Engineer: The target is a type II toxin-antitoxin system RelE/ParE family toxin from Myxococcota: MTTVVVVADAEEQLTEIVHWWFEHRREAPMLVLEEFERCVTLLEHTPDVGTSFRRARIPGVRRVLLGRTKHFVYYVHDAAHDVVYVIAVWGAPLGGDPLLRTPR

The starting antibody Fv, numbered sequentially along each chain, is: VH: EVQLVESGGGVVQPGGSLRLSCAASGFTISEYYVHWVRQAPGKGLEWVSVIGRDDEYTYYADSVKGRFSISRDDSKNSLYLQMNSLRTEDTALYYCAKGDNGTTIEEFLSGSEKFVWGQGTTVTVSS VL: QSVLTQPPSASGTPGQRVTISCSGSSSNSRIGNVNWYQQLPGTAPKLLIYSNKLRPSGVPDRFSGSKSGTSASLAISGLQSEDEADYYCAAKRILKGMVFGGGTKLTVL

Predicted starting complex, target first:
Amino acid sequence: MTTVVVVADAEEQLTEIVHWWFEHRREAPMLVLEEFERCVTLLEHTPDVGTSFRRARIPGVRRVLLGRTKHFVYYVHDAAHDVVYVIAVWGAPLGGDPLLRTPR
Amino acid sequence: EVQLVESGGGVVQPGGSLRLSCAASGFTISEYYVHWVRQAPGKGLEWVSVIGRDDEYTYYADSVKGRFSISRDDSKNSLYLQMNSLRTEDTALYYCAKGDNGTTIEEFLSGSEKFVWGQGTTVTVSS
Amino acid sequence: QSVLTQPPSASGTPGQRVTISCSGSSSNSRIGNVNWYQQLPGTAPKLLIYSNKLRPSGVPDRFSGSKSGTSASLAISGLQSEDEADYYCAAKRILKGMVFGGGTKLTVL
């Protein structure tokens, strides 16, 4: 199975999103975290499943839509090391694209 | 080279307080998640606390929550653990440790200087 | 308090392969990425494996790690007497900090 690594920038974005969900979506406070965890499992088995996101400055960026919560998981697949790096988590309803930069 | 040096340990009575320090060199402490981990004599490792890159992101083990406070001073490149209301079960060797999250993918893949630990500072809580 | 379960002990003879397991406290729980640490007597722990299977620079390739969704394993091939130590798994959960397994004392016979 491919190893999925959530880089610090993406983990911080996800943390903010999950805290927001806890405060403002009390009917399903865990939903975004649950969808994210299912996405990690999907990427472990099928690392190339995401659609290409060519507006990124970093080549090879793909994304997966979290269908219930309407966030995209942005990632790159390093096939040589069998690693997926999740580089951003960003809400589709917010419009625009996340600032994608060298992962931290 | 990456180094972490703990200090501030000592002997204290139950109910007392201590402040542990961890001086970092060879890396910028605010760029990494940094942890406190303890080990009671003859026992296994127990995670105590972490501070993230954003210093509002702190987490604590249930056994210390409400009694211990993690912080850092970026100008001194140092991590702290304020320990209040100490109990005999807090007796342990306390380590600080640099987390394994890197600032770049290249740093992550290099594998060098990942999860560096200090030598620890001893806390003894006894009457 | 430990979410991760390890056998309390393991043993082997020089040259053998030994595995040490690490499993979550619930069969339905996903564990995060797993690190493995070696602790020789009287010393600080040393990282052997990070992110389930990656080796930091300087760790011999006879140490290997693997993970399936609910459990992880450390394998030591070509066992040597200096491998006698305590071994800990650790996992990070998003928004919940870190947890160590109880540790496994490895004896080389």

Analyst: All structures and binding effects here are computed, not measured.

Engineer: Are heavy-chain Glu31→Asp, Asn101→Asp and Phe108→Tyr, with light-chain Leu54→Phe, tolerated without loss of affinity?

Analyst: Yes, and predicted affinity even improves, so all four carry forward. Heavy-chain Asp31 makes a salt bridge to target Arg104, which glutamate only grazed. Light-chain Phe54 reaches target Val83, where leucine had no stable contact. Heavy-chain Tyr108 stays against target Val5 and Tyr85, and heavy-chain Asp101 remains peripheral. The charge pair and added hydrophobic contact plausibly help, though neither is isolated.

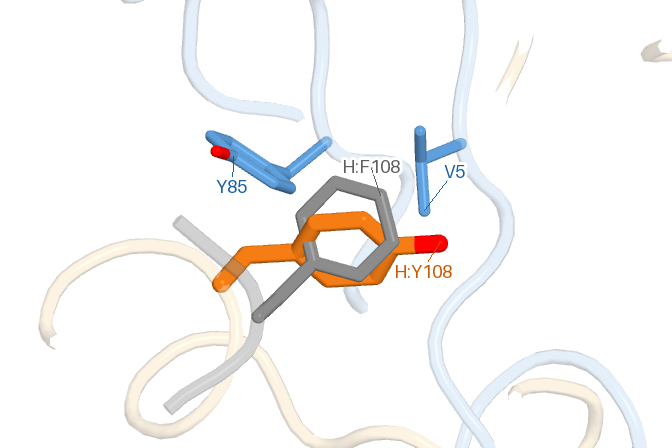
Heavy-chain Phe108→Tyr beside target Val5 and Tyr85, with the old side chain gray, the new one orange and target residues blue. Dashes in these pictures mark polar contacts in a single prediction; the text counts only contacts that most of the models share.

Engineer: Does heavy-chain Leu109→Met, with light-chain Asn33→Leu, Ser51→His and Leu95→Phe, help or hurt?

Analyst: It hurts predicted binding badly against the best design so far. Light-chain Leu33 and His51 rest on target Val5, but leucine's side chain cannot replace asparagine's hydrogen bond to the target Val4 backbone. Light-chain Phe95 keeps leucine's partners, and heavy-chain Met109 meets target Tyr85. The extra packing may not repay the lost bond.

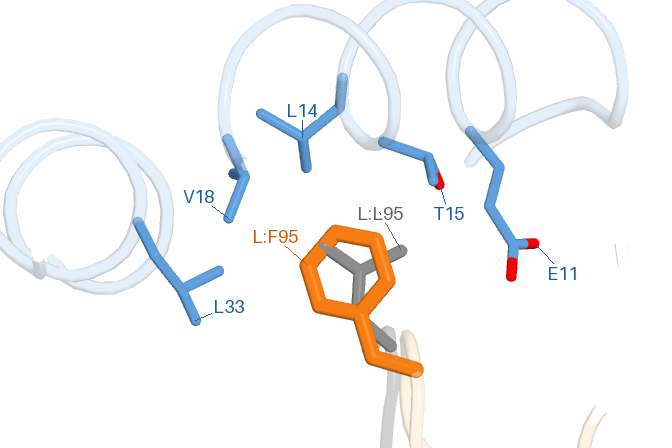
Light-chain Leu95→Phe among target Leu14, Thr15, Val18 and Leu33.

Engineer: Are heavy-chain Ile105→Leu, Glu106→Ser and Tyr108→Phe, with light-chain Phe54→Ile, neutral for binding?

Analyst: No, they're predicted to be very detrimental. The antibody shifts: heavy-chain positions 105 and 108 leave the target's Val5, Tyr85 and Pro103 patch, and light-chain position 54 leaves target Val83. Losing this hydrophobic cover probably matters.

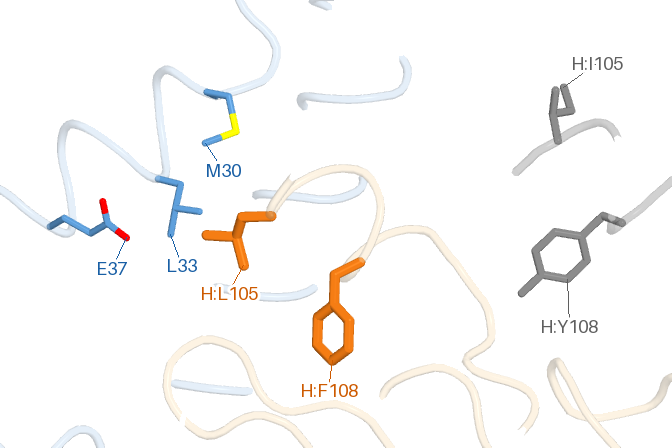
Heavy-chain Ile105→Leu and Tyr108→Phe with target Met30, Leu33 and Glu37, the old binder overlaid on the new pose.

Engineer: Does affinity survive heavy-chain Val34→Met and Ile105→Leu, with light-chain Ile31→Leu and Met98→Trp?

Analyst: No, computed affinity falls sharply. Of these positions, only heavy-chain 105 touches the target, trading target Tyr85 for Ile58 as the antibody moves. Heavy-chain Arg53 also loses its salt bridge to target Glu12. Leucine's different branching may fit poorly, or the other mutations may reshape the loops.

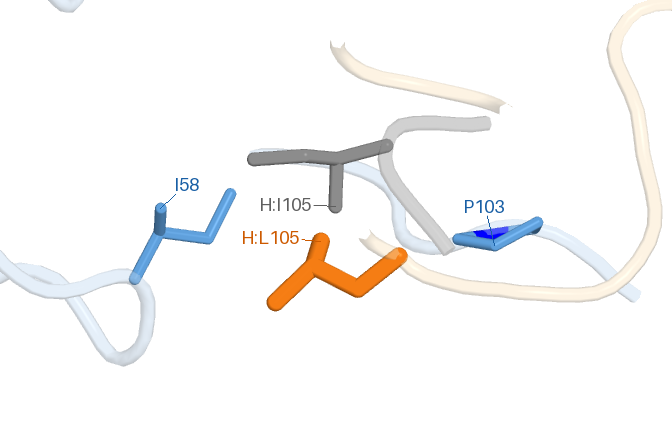
Heavy-chain Ile105→Leu with target Ile58 and Pro103, the old binder overlaid on the new pose.

Engineer: Do heavy-chain Asp31→Glu, Tyr33→Arg and Arg53→Val, with light-chain Ile94→Phe, help or hurt?

Analyst: They hurt greatly in the prediction, which finds no reliable placement, so new contacts are unknown. Valine cannot reproduce heavy-chain Arg53's salt bridges to target Asp9 and Glu12, and a ring at light-chain 94 might crowd target Phe36, where isoleucine rested.

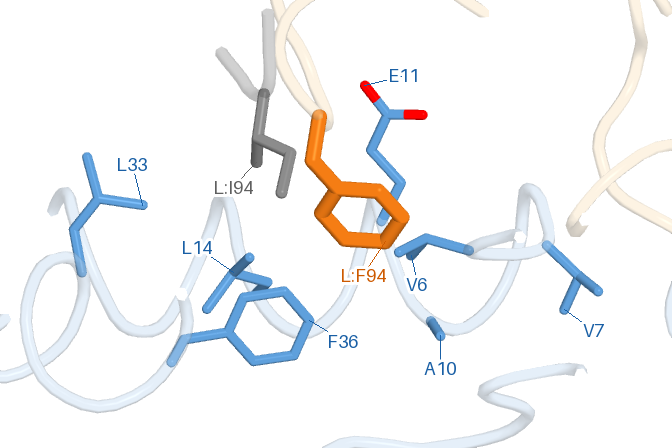
Light-chain Ile94→Phe near target Leu14, Leu33 and Phe36, overlaid on the earlier pose.

Engineer: Are heavy-chain Tyr33→Trp, Gly52→Leu, Asp54→Thr and Tyr108→Phe neutral as far as binding goes?

Analyst: No, they're predicted to be beneficial, and this becomes the best design so far. Heavy-chain Trp33 keeps tyrosine's contact with target Glu11 and adds a hydrogen bond to target Glu12. Heavy-chain Leu52 lies against that same Glu12, which glycine did not reach. Heavy-chain Thr54 removes a negative charge near target Glu16, while the restored heavy-chain Phe108 keeps its partners. Together they seem to fit this acidic helix more closely, with less repulsion.

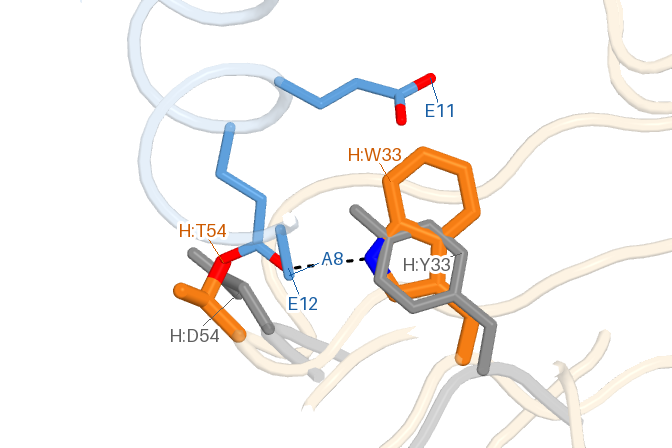
Heavy-chain Tyr33→Trp and Asp54→Thr beside target Ala8, Glu11 and Glu12.

Engineer: Are heavy-chain Asp101→Asn and Glu113→Ala, with light-chain Phe54→Leu and Lys92→Arg, tolerated?

Analyst: No, much predicted affinity is lost. Light-chain Arg92 preserves the salt bridge to target Glu11, but light-chain Leu54 only skims the surface where phenylalanine covered target His81 and Val83. Heavy-chain Leu109 also leaves target His81. That edge may loosen, though the contacts hardly explain so large a drop.

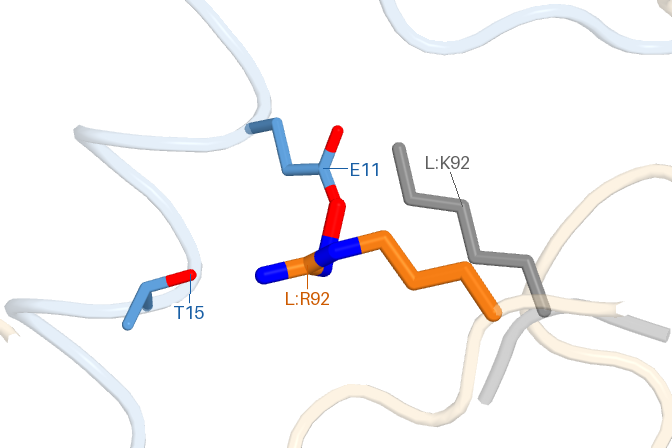
Light-chain Lys92→Arg beside target Glu11 and Thr15.

Engineer: Do heavy-chain Trp33→His and Tyr57→Asn, with light-chain Lys53→Ser and Lys92→Tyr, help or hurt?

Analyst: They hurt modelled binding severely, leaving no trustworthy complex. Light-chain Lys53 and Lys92 paired with target Asp82 and Glu11 respectively, and heavy-chain Tyr57 lay along target Thr15, Glu16 and His19. Removing both charges and shrinking both aromatics probably weakens several anchors at once.

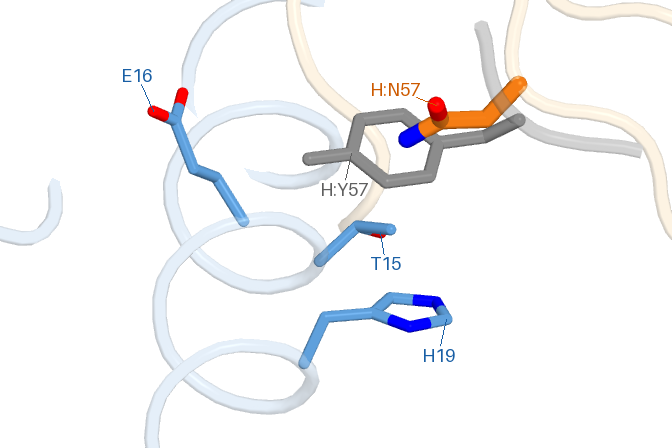
Heavy-chain Tyr57→Asn near target Thr15, Glu16 and His19, overlaid on the earlier pose.

Engineer: Is a candidate with heavy-chain Asp31→Glu, Gly102→Ala and Glu113→Tyr, plus light-chain Phe54→Leu, neutral?

Analyst: No, it's computed to be far worse, and its placement is uncertain. Heavy-chain Asp31 and Glu113 have no lasting contacts in the best design so far. The missing light-chain ring is one suspect; another is heavy-chain Gly102, close to target Ala8 and Arg104, where a methyl group might strain the loop.

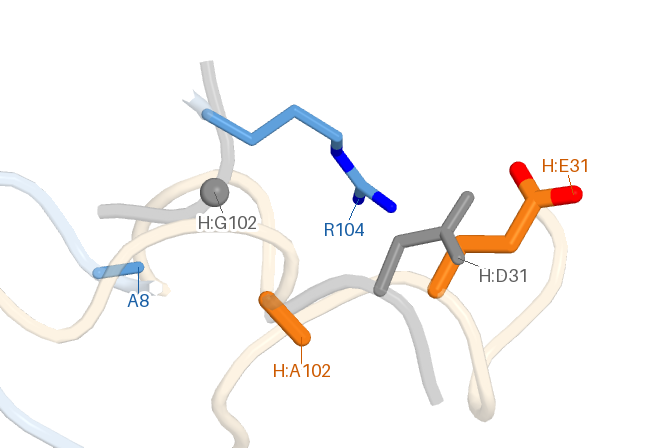
Heavy-chain Gly102→Ala and Asp31→Glu near target Ala8 and Arg104, overlaid on the earlier pose.

Engineer: Can the antibody tolerate heavy-chain Leu52→Glu, Thr103→Val and Phe108→Trp, with light-chain Phe54→Tyr?

Analyst: No, expected affinity drops steeply, with no dependable structure. Heavy-chain Glu52 would put an acid where leucine touched target Glu12, and tryptophan may be too bulky for phenylalanine's place on target Val5 and Tyr85.

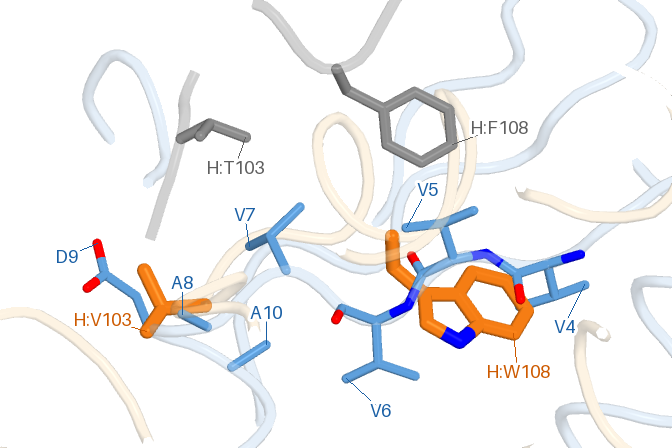
Heavy-chain Phe108→Trp and Thr103→Val near target Val4 through Ala10, overlaid on the earlier pose.

Engineer: Do heavy-chain Arg53→Ile and Thr103→Ile, with light-chain Lys53→Asn and Phe54→Leu, help or hurt?

Analyst: They hurt heavily in the prediction, and the pose is unresolved. Heavy-chain Arg53 paired with target Asp9 and Glu12, and light-chain Lys53 with target Asp82. Uncharged replacements presumably leave both acidic sites without partners.

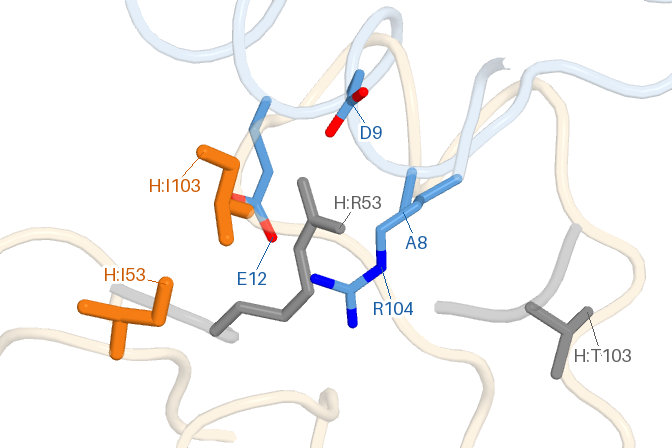
Heavy-chain Arg53→Ile and Thr103→Ile near target Asp9, Glu12 and Arg104, overlaid on the earlier pose.

Engineer: Are heavy-chain Leu52→Arg, Tyr57→Trp and Leu109→Asp, with light-chain Asn52→His, neutral?

Analyst: No, they're strongly detrimental to predicted binding. Heavy-chain Arg52 gains a hydrogen bond to target Thr15, and light-chain His52 settles on target Thr3. However, heavy-chain Trp57 retains only target His19, and heavy-chain Asp109 loses target His81. Backbone hydrogen bonds involving heavy-chain Arg53 and light-chain Asn33 also disappear, so the gains apparently fall short.

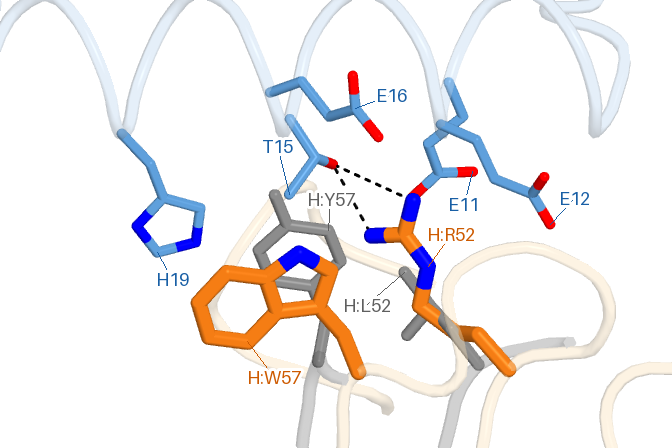
Heavy-chain Leu52→Arg and Tyr57→Trp beside target Glu12, Thr15, Glu16 and His19.

Engineer: Is heavy-chain Arg53→His, with light-chain Arg30→Asn, Asn33→Asp and Ser51→Phe, tolerated?

Analyst: No, modelled affinity plunges, and no convincing arrangement emerges. Histidine, shorter than arginine and mostly uncharged, is unlikely to bridge target Asp9 and Glu12. Light-chain Asp33 also lacks asparagine's hydrogen-bond donor, which the target Val4 backbone may need.

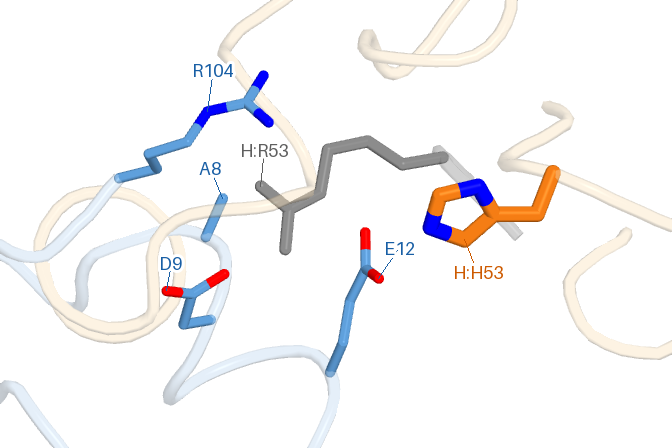
Heavy-chain Arg53→His near target Ala8, Asp9 and Glu12, overlaid on the earlier pose.

Engineer: Do heavy-chain Trp33→Phe and Ile105→Leu, with light-chain Phe54→Leu and Arg93→Gln, help or hurt?

Analyst: They hurt computed binding greatly. Heavy-chain Phe33 still lies on the helix but cannot make tryptophan's hydrogen bond to target Glu12. Heavy-chain Leu105 loses target Tyr85 and Pro103, and light-chain Leu54 merely brushes target Val83. Hydrophobicity without the matching shape seems insufficient.

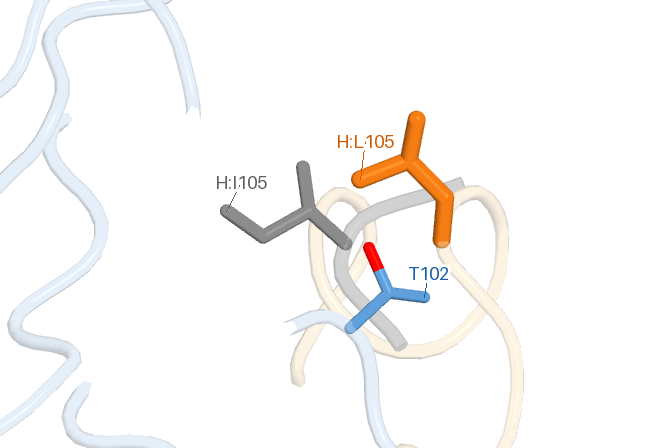
Heavy-chain Ile105→Leu with target Thr102, the old binder overlaid on the new pose.

Engineer: Are heavy-chain Arg53→Ser, Thr103→Ser and Ile105→Ala, with light-chain Phe54→Val, neutral?

Analyst: No, they're predicted to be highly detrimental. Heavy-chain Ser53 hydrogen-bonds to target Glu12, but arginine's salt bridges are gone. Heavy-chain Ala105 no longer reaches target Tyr85 or Pro103, and light-chain Val54 loses touch with the target. These smaller side chains probably leave gaps.

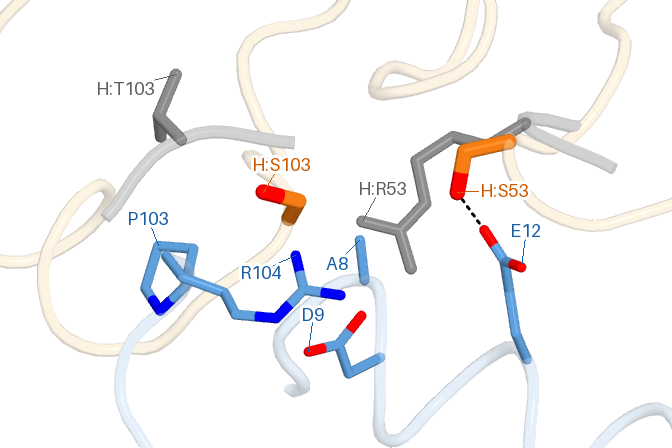
Heavy-chain Arg53→Ser and Thr103→Ser beside target Ala8, Asp9, Glu12 and Pro103.

Engineer: Does affinity hold with heavy-chain Asp31→Gly and light-chain Arg30→His, Lys53→Arg and Leu95→Ile?

Analyst: No, the predicted loss is large, with no credible pose to explain it. Light-chain Lys53 bonded to the backbone of target His81 and Asp82, and light-chain Leu95 sat on target Thr15 and Val18. Their replacements keep the chemistry but may miss the geometry.

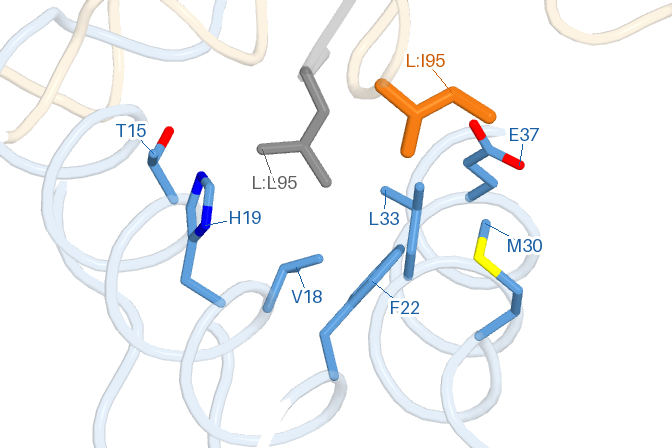
Light-chain Leu95→Ile near target Thr15, Val18 and His19, overlaid on the earlier pose.

Engineer: Do heavy-chain Arg53→Lys, Asp101→Ser and Gly102→Ala, with light-chain Ile94→Glu, help or hurt?

Analyst: They hurt expected binding badly, and the candidate cannot be placed reliably. Light-chain Glu94 would bring charge against the target's hydrophobic Leu14 and Phe36, where isoleucine sat. Heavy-chain Lys53 stays positive but may not span two acids as arginine does.

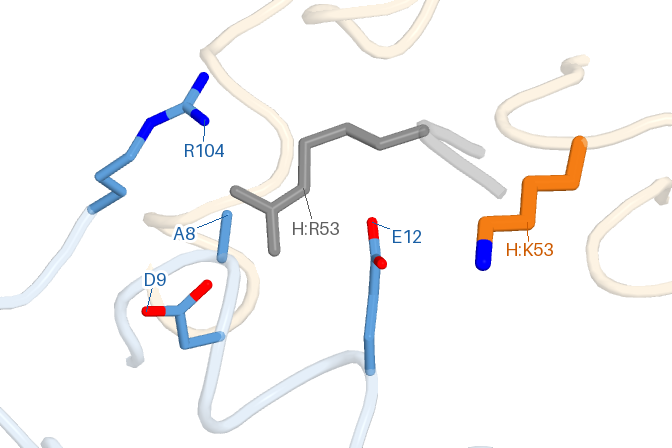
Heavy-chain Arg53→Lys near target Ala8, Asp9 and Glu12, overlaid on the earlier pose.

Engineer: Which design comes out best overall?

Analyst: The predictions favor the sixth candidate, which differs from the start by heavy-chain Glu31→Asp, Tyr33→Trp, Gly52→Leu, Asp54→Thr and Asn101→Asp, and light-chain Leu54→Phe: VH: EVQLVESGGGVVQPGGSLRLSCAASGFTISDYWVHWVRQAPGKGLEWVSVILRTDEYTYYADSVKGRFSISRDDSKNSLYLQMNSLRTEDTALYYCAKGDDGTTIEEFLSGSEKFVWGQGTTVTVSS VL: QSVLTQPPSASGTPGQRVTISCSGSSSNSRIGNVNWYQQLPGTAPKLLIYSNKFRPSGVPDRFSGSKSGTSASLAISGLQSEDEADYYCAAKRILKGMVFGGGTKLTVL

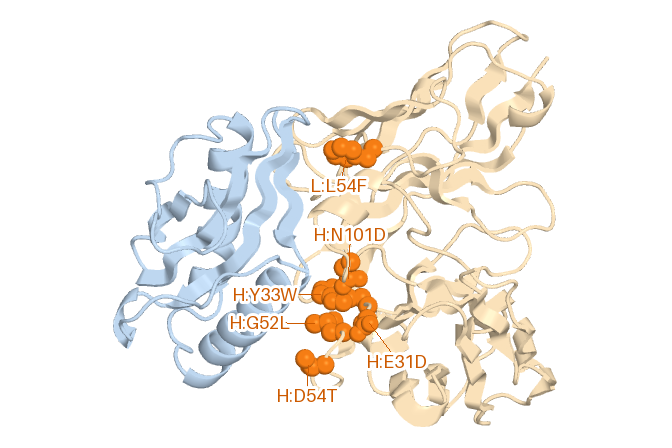
The whole final complex, target pale blue and binder pale orange, with side chains that differ from the start as orange spheres.

Engineer: What does this target want from a binder?

Analyst: The mutations come in groups, so individual preferences are inferences. Along the target's acidic helix, the predictions favor positive partners: heavy-chain Arg53 for target Asp9 and Glu12, and light-chain Lys92 for target Glu11. Around them, they favor heavy-chain Trp33 as a hydrogen-bonding aromatic, with heavy-chain Leu52 and Tyr57 for packing and an uncharged heavy-chain position 54.

On the hydrophobic surfaces, they favor aliphatic light-chain Ile94 and Leu95 against target Leu14, Val18 and Phe36, and heavy-chain Ile105 on target Tyr85 and Pro103. Phenylalanine or tyrosine suits heavy-chain 108, and light-chain Phe54 covers target His81 and Val83. Light-chain Asn33 and Lys53 hold the target backbone, the lysine also pairing with target Asp82.

The predictions argue against removing these positive charges, placing acids beside the target's acidic or hydrophobic patches, and shrinking the packing side chains. Even isoleucine to leucine at heavy-chain 105 appears only in candidates predicted to bind far worse.